A binder meeting the side of a helical bundle has to cover hydrophobic side chains while leaving the charged groups among them with either water or a partner. The target here, a four-helix bundle protein from Flavobacteriaceae, presents such a mixed surface to a 64-residue minibinder. All the complexes are computer models, and the outcomes drawn from them are predictions, not measurements.

Target sequence: MADFKTELKERMFQFAVDCGKLCNQFLEQRKYYTYCNQLIRSSASVGANYRAACRTKSDKDFINKLKIVEEEADESMYWIKILMAFTDEESENLKRLHTEANELLSITIASITTMRKRIDNK

Starting binder: MTKEEFAAALYEYVESGGYSEKVLKRVKNPETLSELYDAYENHPNGSFHTLLSAVLMRDDYDDD

Predicted structure:
Amino acid sequence: MADFKTELKERMFQFAVDCGKLCNQFLEQRKYYTYCNQLIRSSASVGANYRAACRTKSDKDFINKLKIVEEEADESMYWIKILMAFTDEESENLKRLHTEANELLSITIASITTMRKRIDNK
Amino acid sequence: MTKEEFAAALYEYVESGGYSEKVLKRVKNPETLSELYDAYENHPNGSFHTLLSAVLMRDDYDDD
Repeated sequence: MADFKTELKERMFQFAVDCGKLCNQFLEQRKYYTYCNQLIRSSASVGANYRAACRTKSDKDFINKLKIVEEEADESMYWIKILMAFTDEESENLKRLHTEANELLSITIASITTMRKRIDNK
Repeated sequence: MTKEEFAAALYEYVESGGYSEKVLKRVKNPETLSELYDAYENHPNGSFHTLLSAVLMRDDYDDD
């Protein structure tokens, strides 16, 4: 792989696409409508805010954007968990996306900690 | 594990994992290694890929 910035942009994009495709399977049923629409929004926002973070010029601004990425990844994980509680349909895809949201969240939290230490050490 | 043991395991992971020479050179930088070790101490169950992603996600290799 060329670099971790490019890899994460692609990974977060694919996460949003996968969440959207999963939600298409459920949107015909009114009981899933709110959870799916929330997941579609939050999962797309993960990558959008990371891309915005990559355009920042200061470490402080980068951290502020990553906090939004953290919030959106955590929120996405929650909506996926709700879907998993309502149905056994697509259970392998739901589990995979829940795990992916958790991995994106973990990477984001660890990066925020690392970037804060960079600021404190400069 | 000690920082030296961590570094050895990390270098082996990067060397065997199909990463570029730029990544290997980057992780051997003493400041970068220290950040990775600190991240490991804070997230000891995190994979090497997770730690590398967290520490290097802002880097732009085209500007190096």

At the outset, the binder's fourth helix makes most of the contacts. Binder Y19, V23, L52 and L56 gather around target F4, while binder M57 reaches among target L8, Y50, F62 and L66. Every mutation below is in the binder, and each step starts from the running best.

The first step is L52K, and the predicted verdict on binding is much worse. The leucine, in the fourth helix, lies against target F4, and with lysine the model finds no reliable placement for the binder. A charge probably suits this hydrophobic setting poorly.

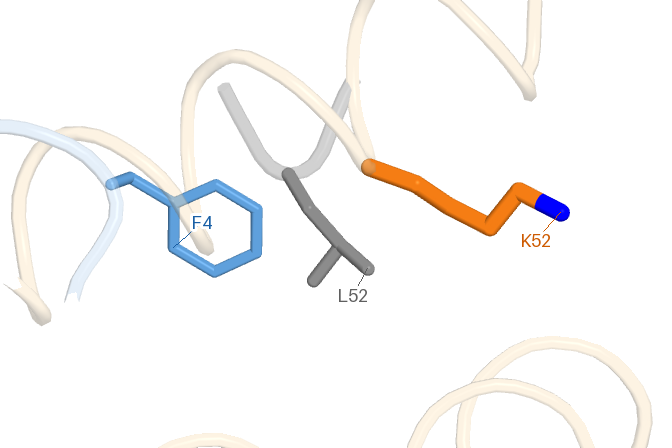
L52K laid onto the earlier pose beside target F4, with the old side chain gray, the new one orange and target residues blue. In every panel, a dashed line is a polar contact in that particular model; some don't hold up in repeat predictions, and the text doesn't count them.

With N42D and H43F, the binder is expected to bind more tightly. In the third helix, N42 only grazes the target, whereas aspartate forms a salt bridge with target K117. In the adjoining loop, phenylalanine extends the histidine's contact with target A110 to I109 and T113. Either charge pairing or added burial could explain the gain, and both mutations are carried forward.

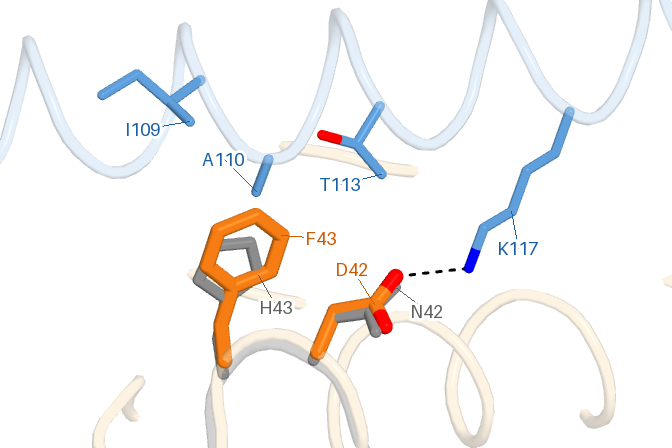
N42D and H43F with target I109, A110, T113 and K117.

On a quick pass, T50D, A54S and M57K seem to hurt predicted binding badly. The original fourth-helix residues rest on target I107, on A110 and S111, and in the pocket around Y50, respectively. The variant has no dependable pose. Desolvating these more polar groups is presumably costly, though the blame cannot be divided.

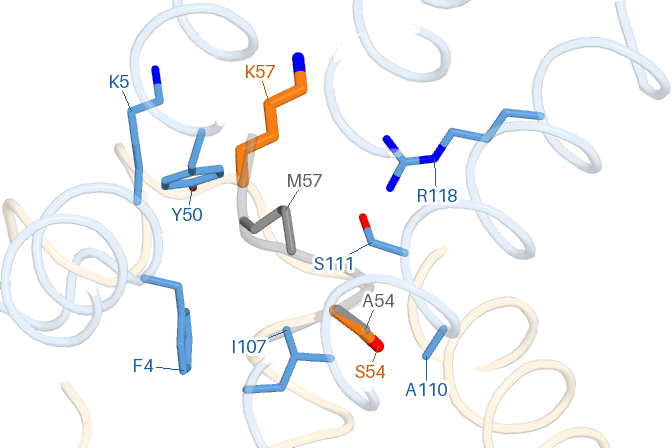
M57K and A54S laid onto the earlier pose, near target F4, Y50, I107, A110 and S111.

The T50L and L52M variant will presumably bind far more weakly than the running best. The old side chains touch target I107 and F4, and the new ones cannot be placed with confidence. Both replacements are hydrophobic, so shape may matter as well as polarity.

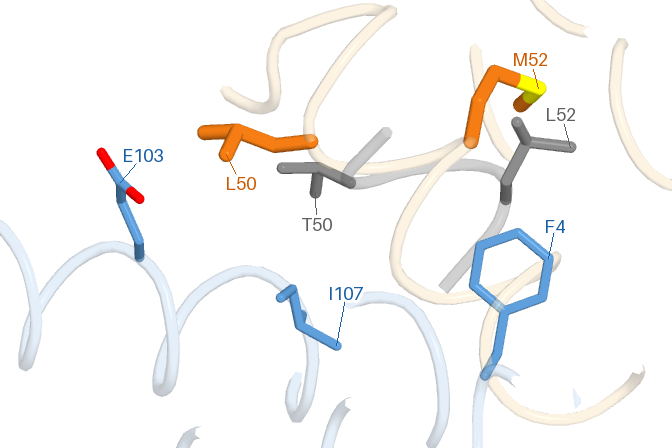
T50L and L52M laid onto the earlier pose, with target F4, E103 and I107.

Next come T50W and S53N, and the predicted outcome is a decline. Tryptophan keeps the contact with target I107, reaches A110 and hydrogen-bonds to S106, while position 53 trades target I107 for L8. Binder A54, however, no longer nestles against target A110 and S111, which suggests that the added bulk lifts the helix from its seat.

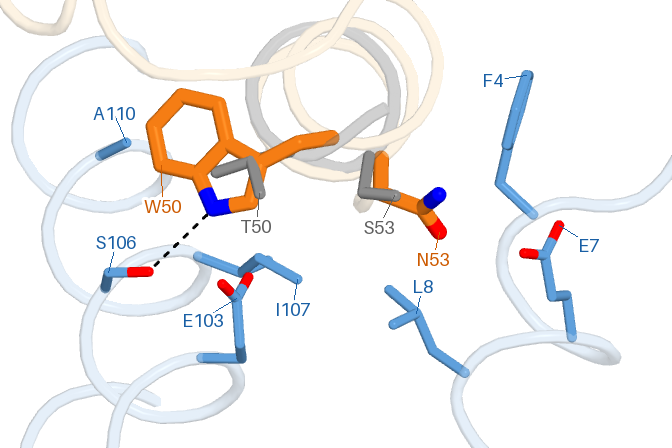
T50W and S53N with target L8, S106, I107 and A110.

For D42Y, M57L and R58V, the computed verdict is much worse, with no trustworthy pose. The step removes the salt bridge to target K117, reshapes the side chain in the Y50 pocket, and gives up the arginine's salt bridge to target D59. No single mutation can be held responsible.

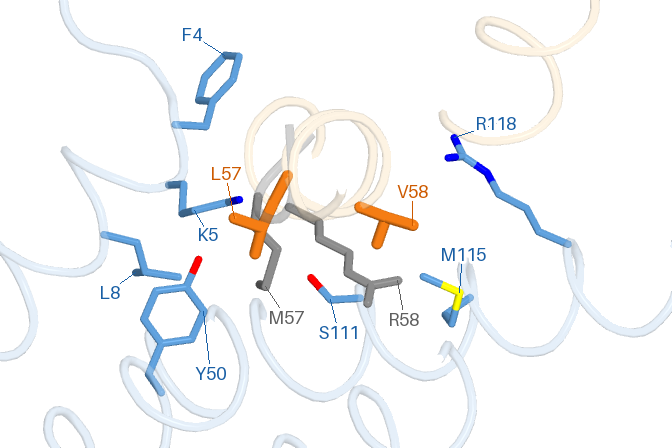
M57L and R58V with target L8, Y50, S111, M115 and R118.

With G46F, tighter binding is expected. The glycine, in the loop before the fourth helix, has no lasting contact with the target. Phenylalanine covers target S106 and A110, and binder T50 now meets S106 too. These small target side chains probably leave room for a ring to lie flat. G46F joins the running best.

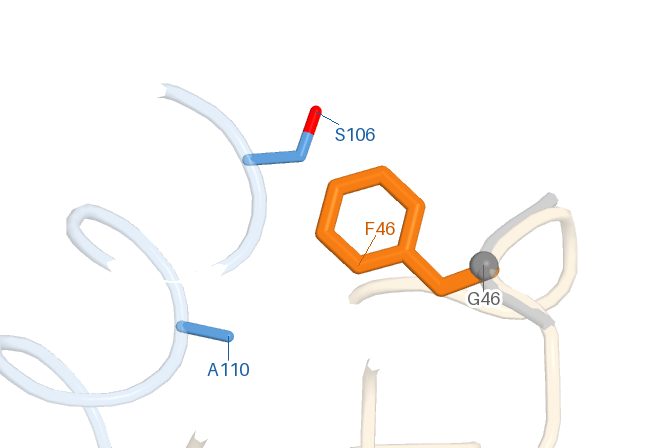
G46F with target S106 and A110.

Taken together, S53F, M57S and R58V seem to help predicted binding, and the pose shifts. Where serine touches only target I107, F53 spans F4, E7, L8 and I107. S57 withdraws from the Y50 pocket to target F4, and V58 exchanges the arginine's polar contacts for packing against target S111 and M115. Binder H49 moves its hydrogen bond from target E7 to R11. The new ring may take over the methionine's anchoring role, although nothing isolates its effect. All three mutations are kept, including R58V, which fared badly in other company.

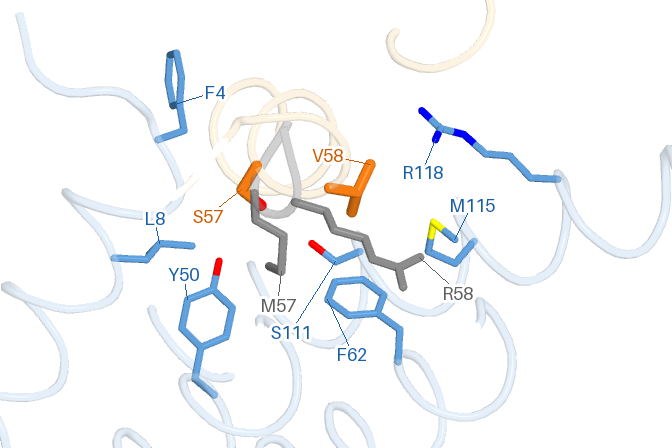
M57S and R58V with target F4, Y50, F62, S111 and M115.

The variant with R26Q, F43V and S57F will presumably bind far more weakly, and it yields no credible pose. R26, in the second helix, only skims target F4. Valine may cover less of target I109, A110 and T113 than the ring does, and phenylalanine at 57 may be too large for the shifted pose.

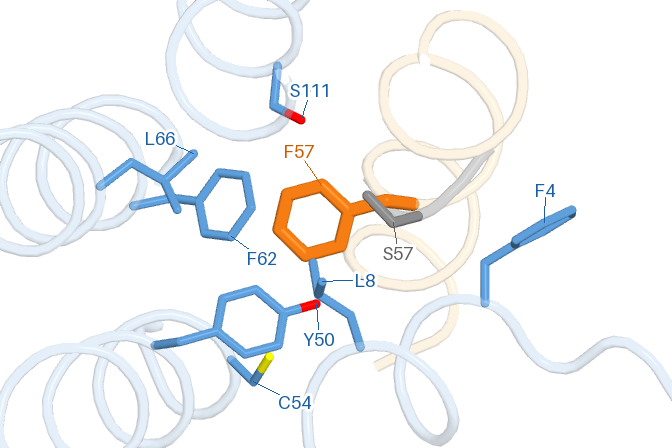
S57F with target F4, L8, Y50 and F62.

Two changes follow, V23K and S57Q, and predicted binding declines steeply. In the second helix, lysine retains the valine's contact with target F4 and adds a salt bridge to E7. Glutamine also stays on F4 and adds hydrogen bonds to target Y50 and S111. These gains do not explain the result; perhaps they fail to repay the cost of burying polar groups.

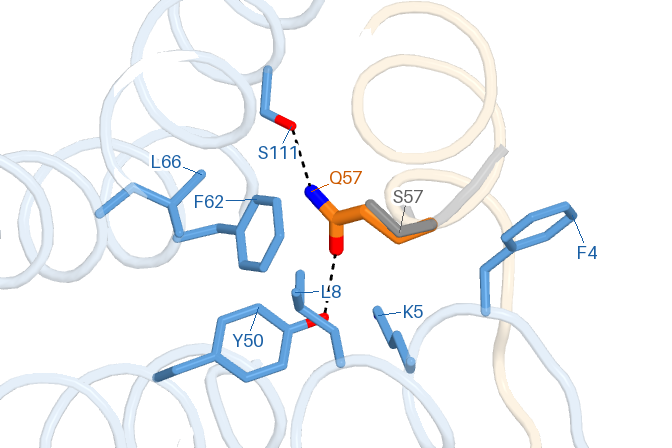
S57Q with target F4, Y50 and S111.

The predicted verdict on F53I, A54G and L56K is much worse, and the binder's placement becomes uncertain. The original residues form a hydrophobic strip across target F4, L8, I107 and A110. Shrinking the ring, deleting a helix-favoring methyl group and putting a charge beside target F4 could each contribute.

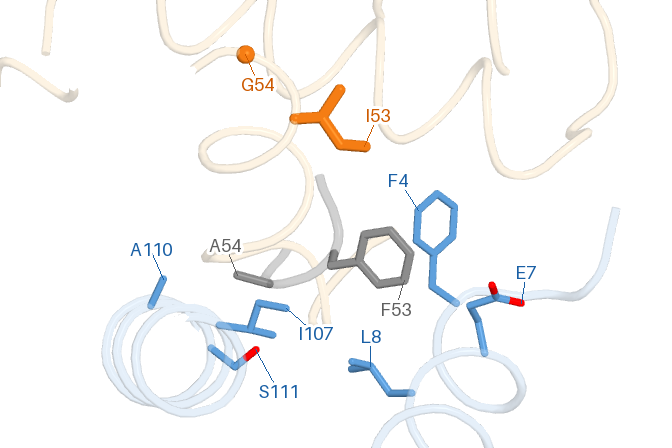
F53I and A54G laid onto the earlier pose, with target F4, L8, I107 and A110.

With L52Q, the binder is expected to bind less tightly. By now the leucine only brushes target F4, and glutamine makes fuller contact, so the contacts alone give no explanation. Since lysine and methionine also appear in poorer variants, leucine may help the binder hold its own shape.

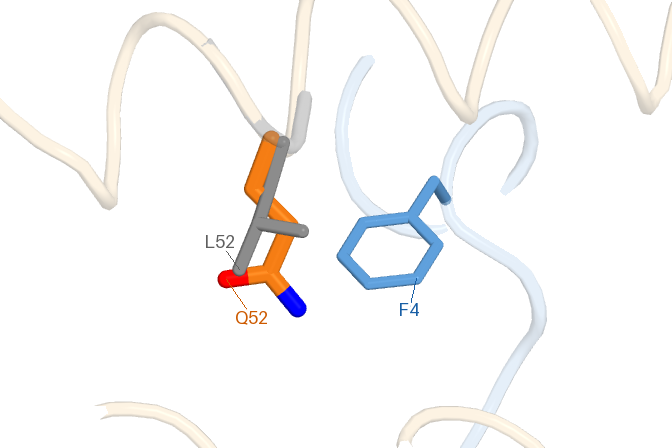
L52Q beside target F4.

At first pass, V23T and D59E seem to help predicted binding. Threonine, shaped much like valine, stays against target F4, while glutamate in the fourth helix loses the aspartate's salt bridge to target R118. Binder V58 moves from target M115 to T114 and R118, and binder Y61 gains target C54. The benefit may come from this resettling of the helix end. Both mutations are carried forward.

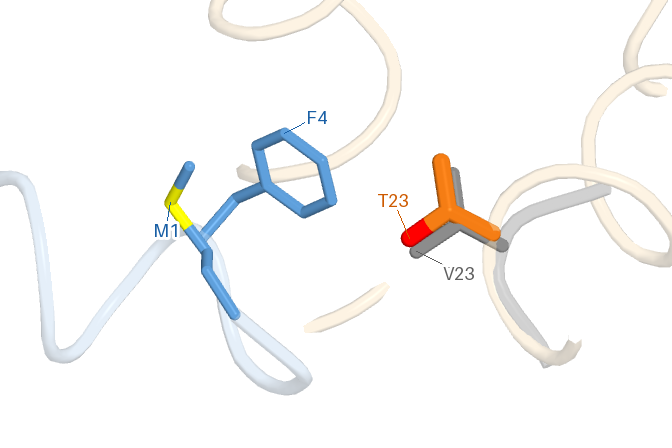
V23T with target M1 and F4.

The T32I and D64N variant will presumably bind on par with the running best, which stays unchanged. Position 32, in the third helix, makes no persistent target contact in either form. At the binder's C-terminus, asparagine loses the salt bridge to target K5, a pairing that is probably exposed and worth little.

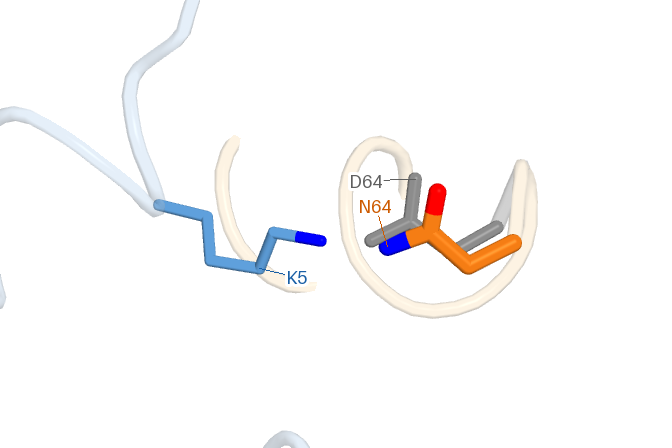
D64N beside target K5.

The binder next receives V14I and T50V, with no appreciable change in predicted binding, and neither is kept. Position 14, in the first helix, stays clear of the target. Valine at 50 loses the hydrogen bond to target E103 but lies against E103, S106 and I107. Given the poorer variants containing aspartate, leucine or tryptophan, a compact, β-branched shape seems more important here than the hydroxyl.

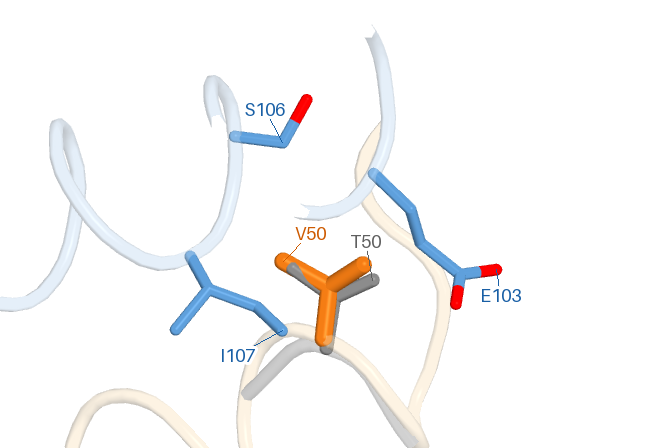
T50V with target E103, S106 and I107.

For E59Y, the computed verdict is worse. Neither side chain does more than graze target R118, but binder V58 leaves target T114 and R118 for F62. The loss may therefore be indirect, arising from altered packing next door.

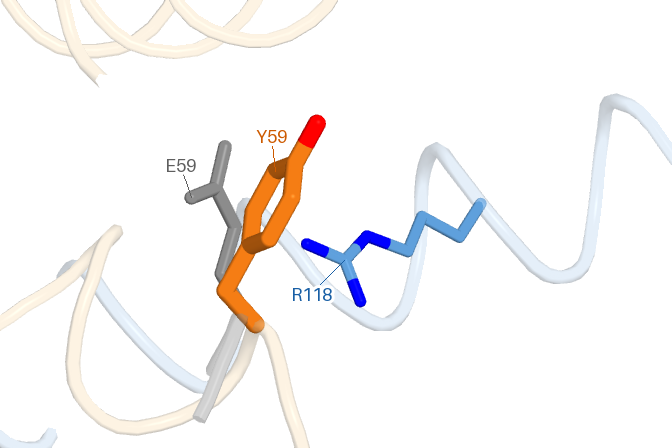
E59Y beside target R118.

The best design overall carries V23T, N42D, H43F, G46F, S53F, M57S, R58V and D59E. Its modelled interface is confident, and it is predicted to bind far better than the starting binder.

Final binder: MTKEEFAAALYEYVESGGYSEKTLKRVKNPETLSELYDAYEDFPNFSFHTLLFAVLSVEDYDDD

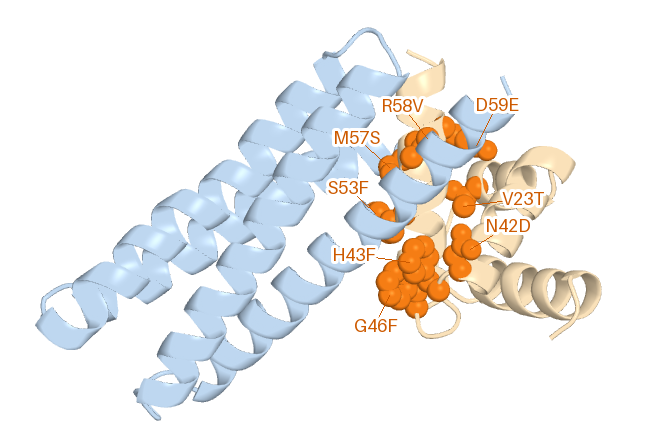
The final complex, with the target pale blue, the binder pale orange and side chains that differ from the start as orange spheres.

For this target, the predictions favor hydrophobic cover over two neighboring patches. Around target F4, L8 and I107, they favor an aromatic ring at binder position 53, supported by Y19 and L56, with leucine retained at 52. Around target S106, I109, A110 and T113, they favor phenylalanines at binder positions 43 and 46. Compact side chains suit the binder positions nearby: threonine or valine at 50, alanine at 54 and, once F53 is present, serine at 57 and valine at 58. Acidic residues fit at the rim, where binder D42 and E35 meet target K117 and R118, and glutamate is favored over tyrosine at binder position 59.

The predictions argue against lysine near target F4, bulk at binder position 50, and long or large side chains at 57 in the final pose. Much of this evidence comes from combined mutations, but it suggests that an extra hydrogen bond or salt bridge is a poor trade for close hydrophobic fit.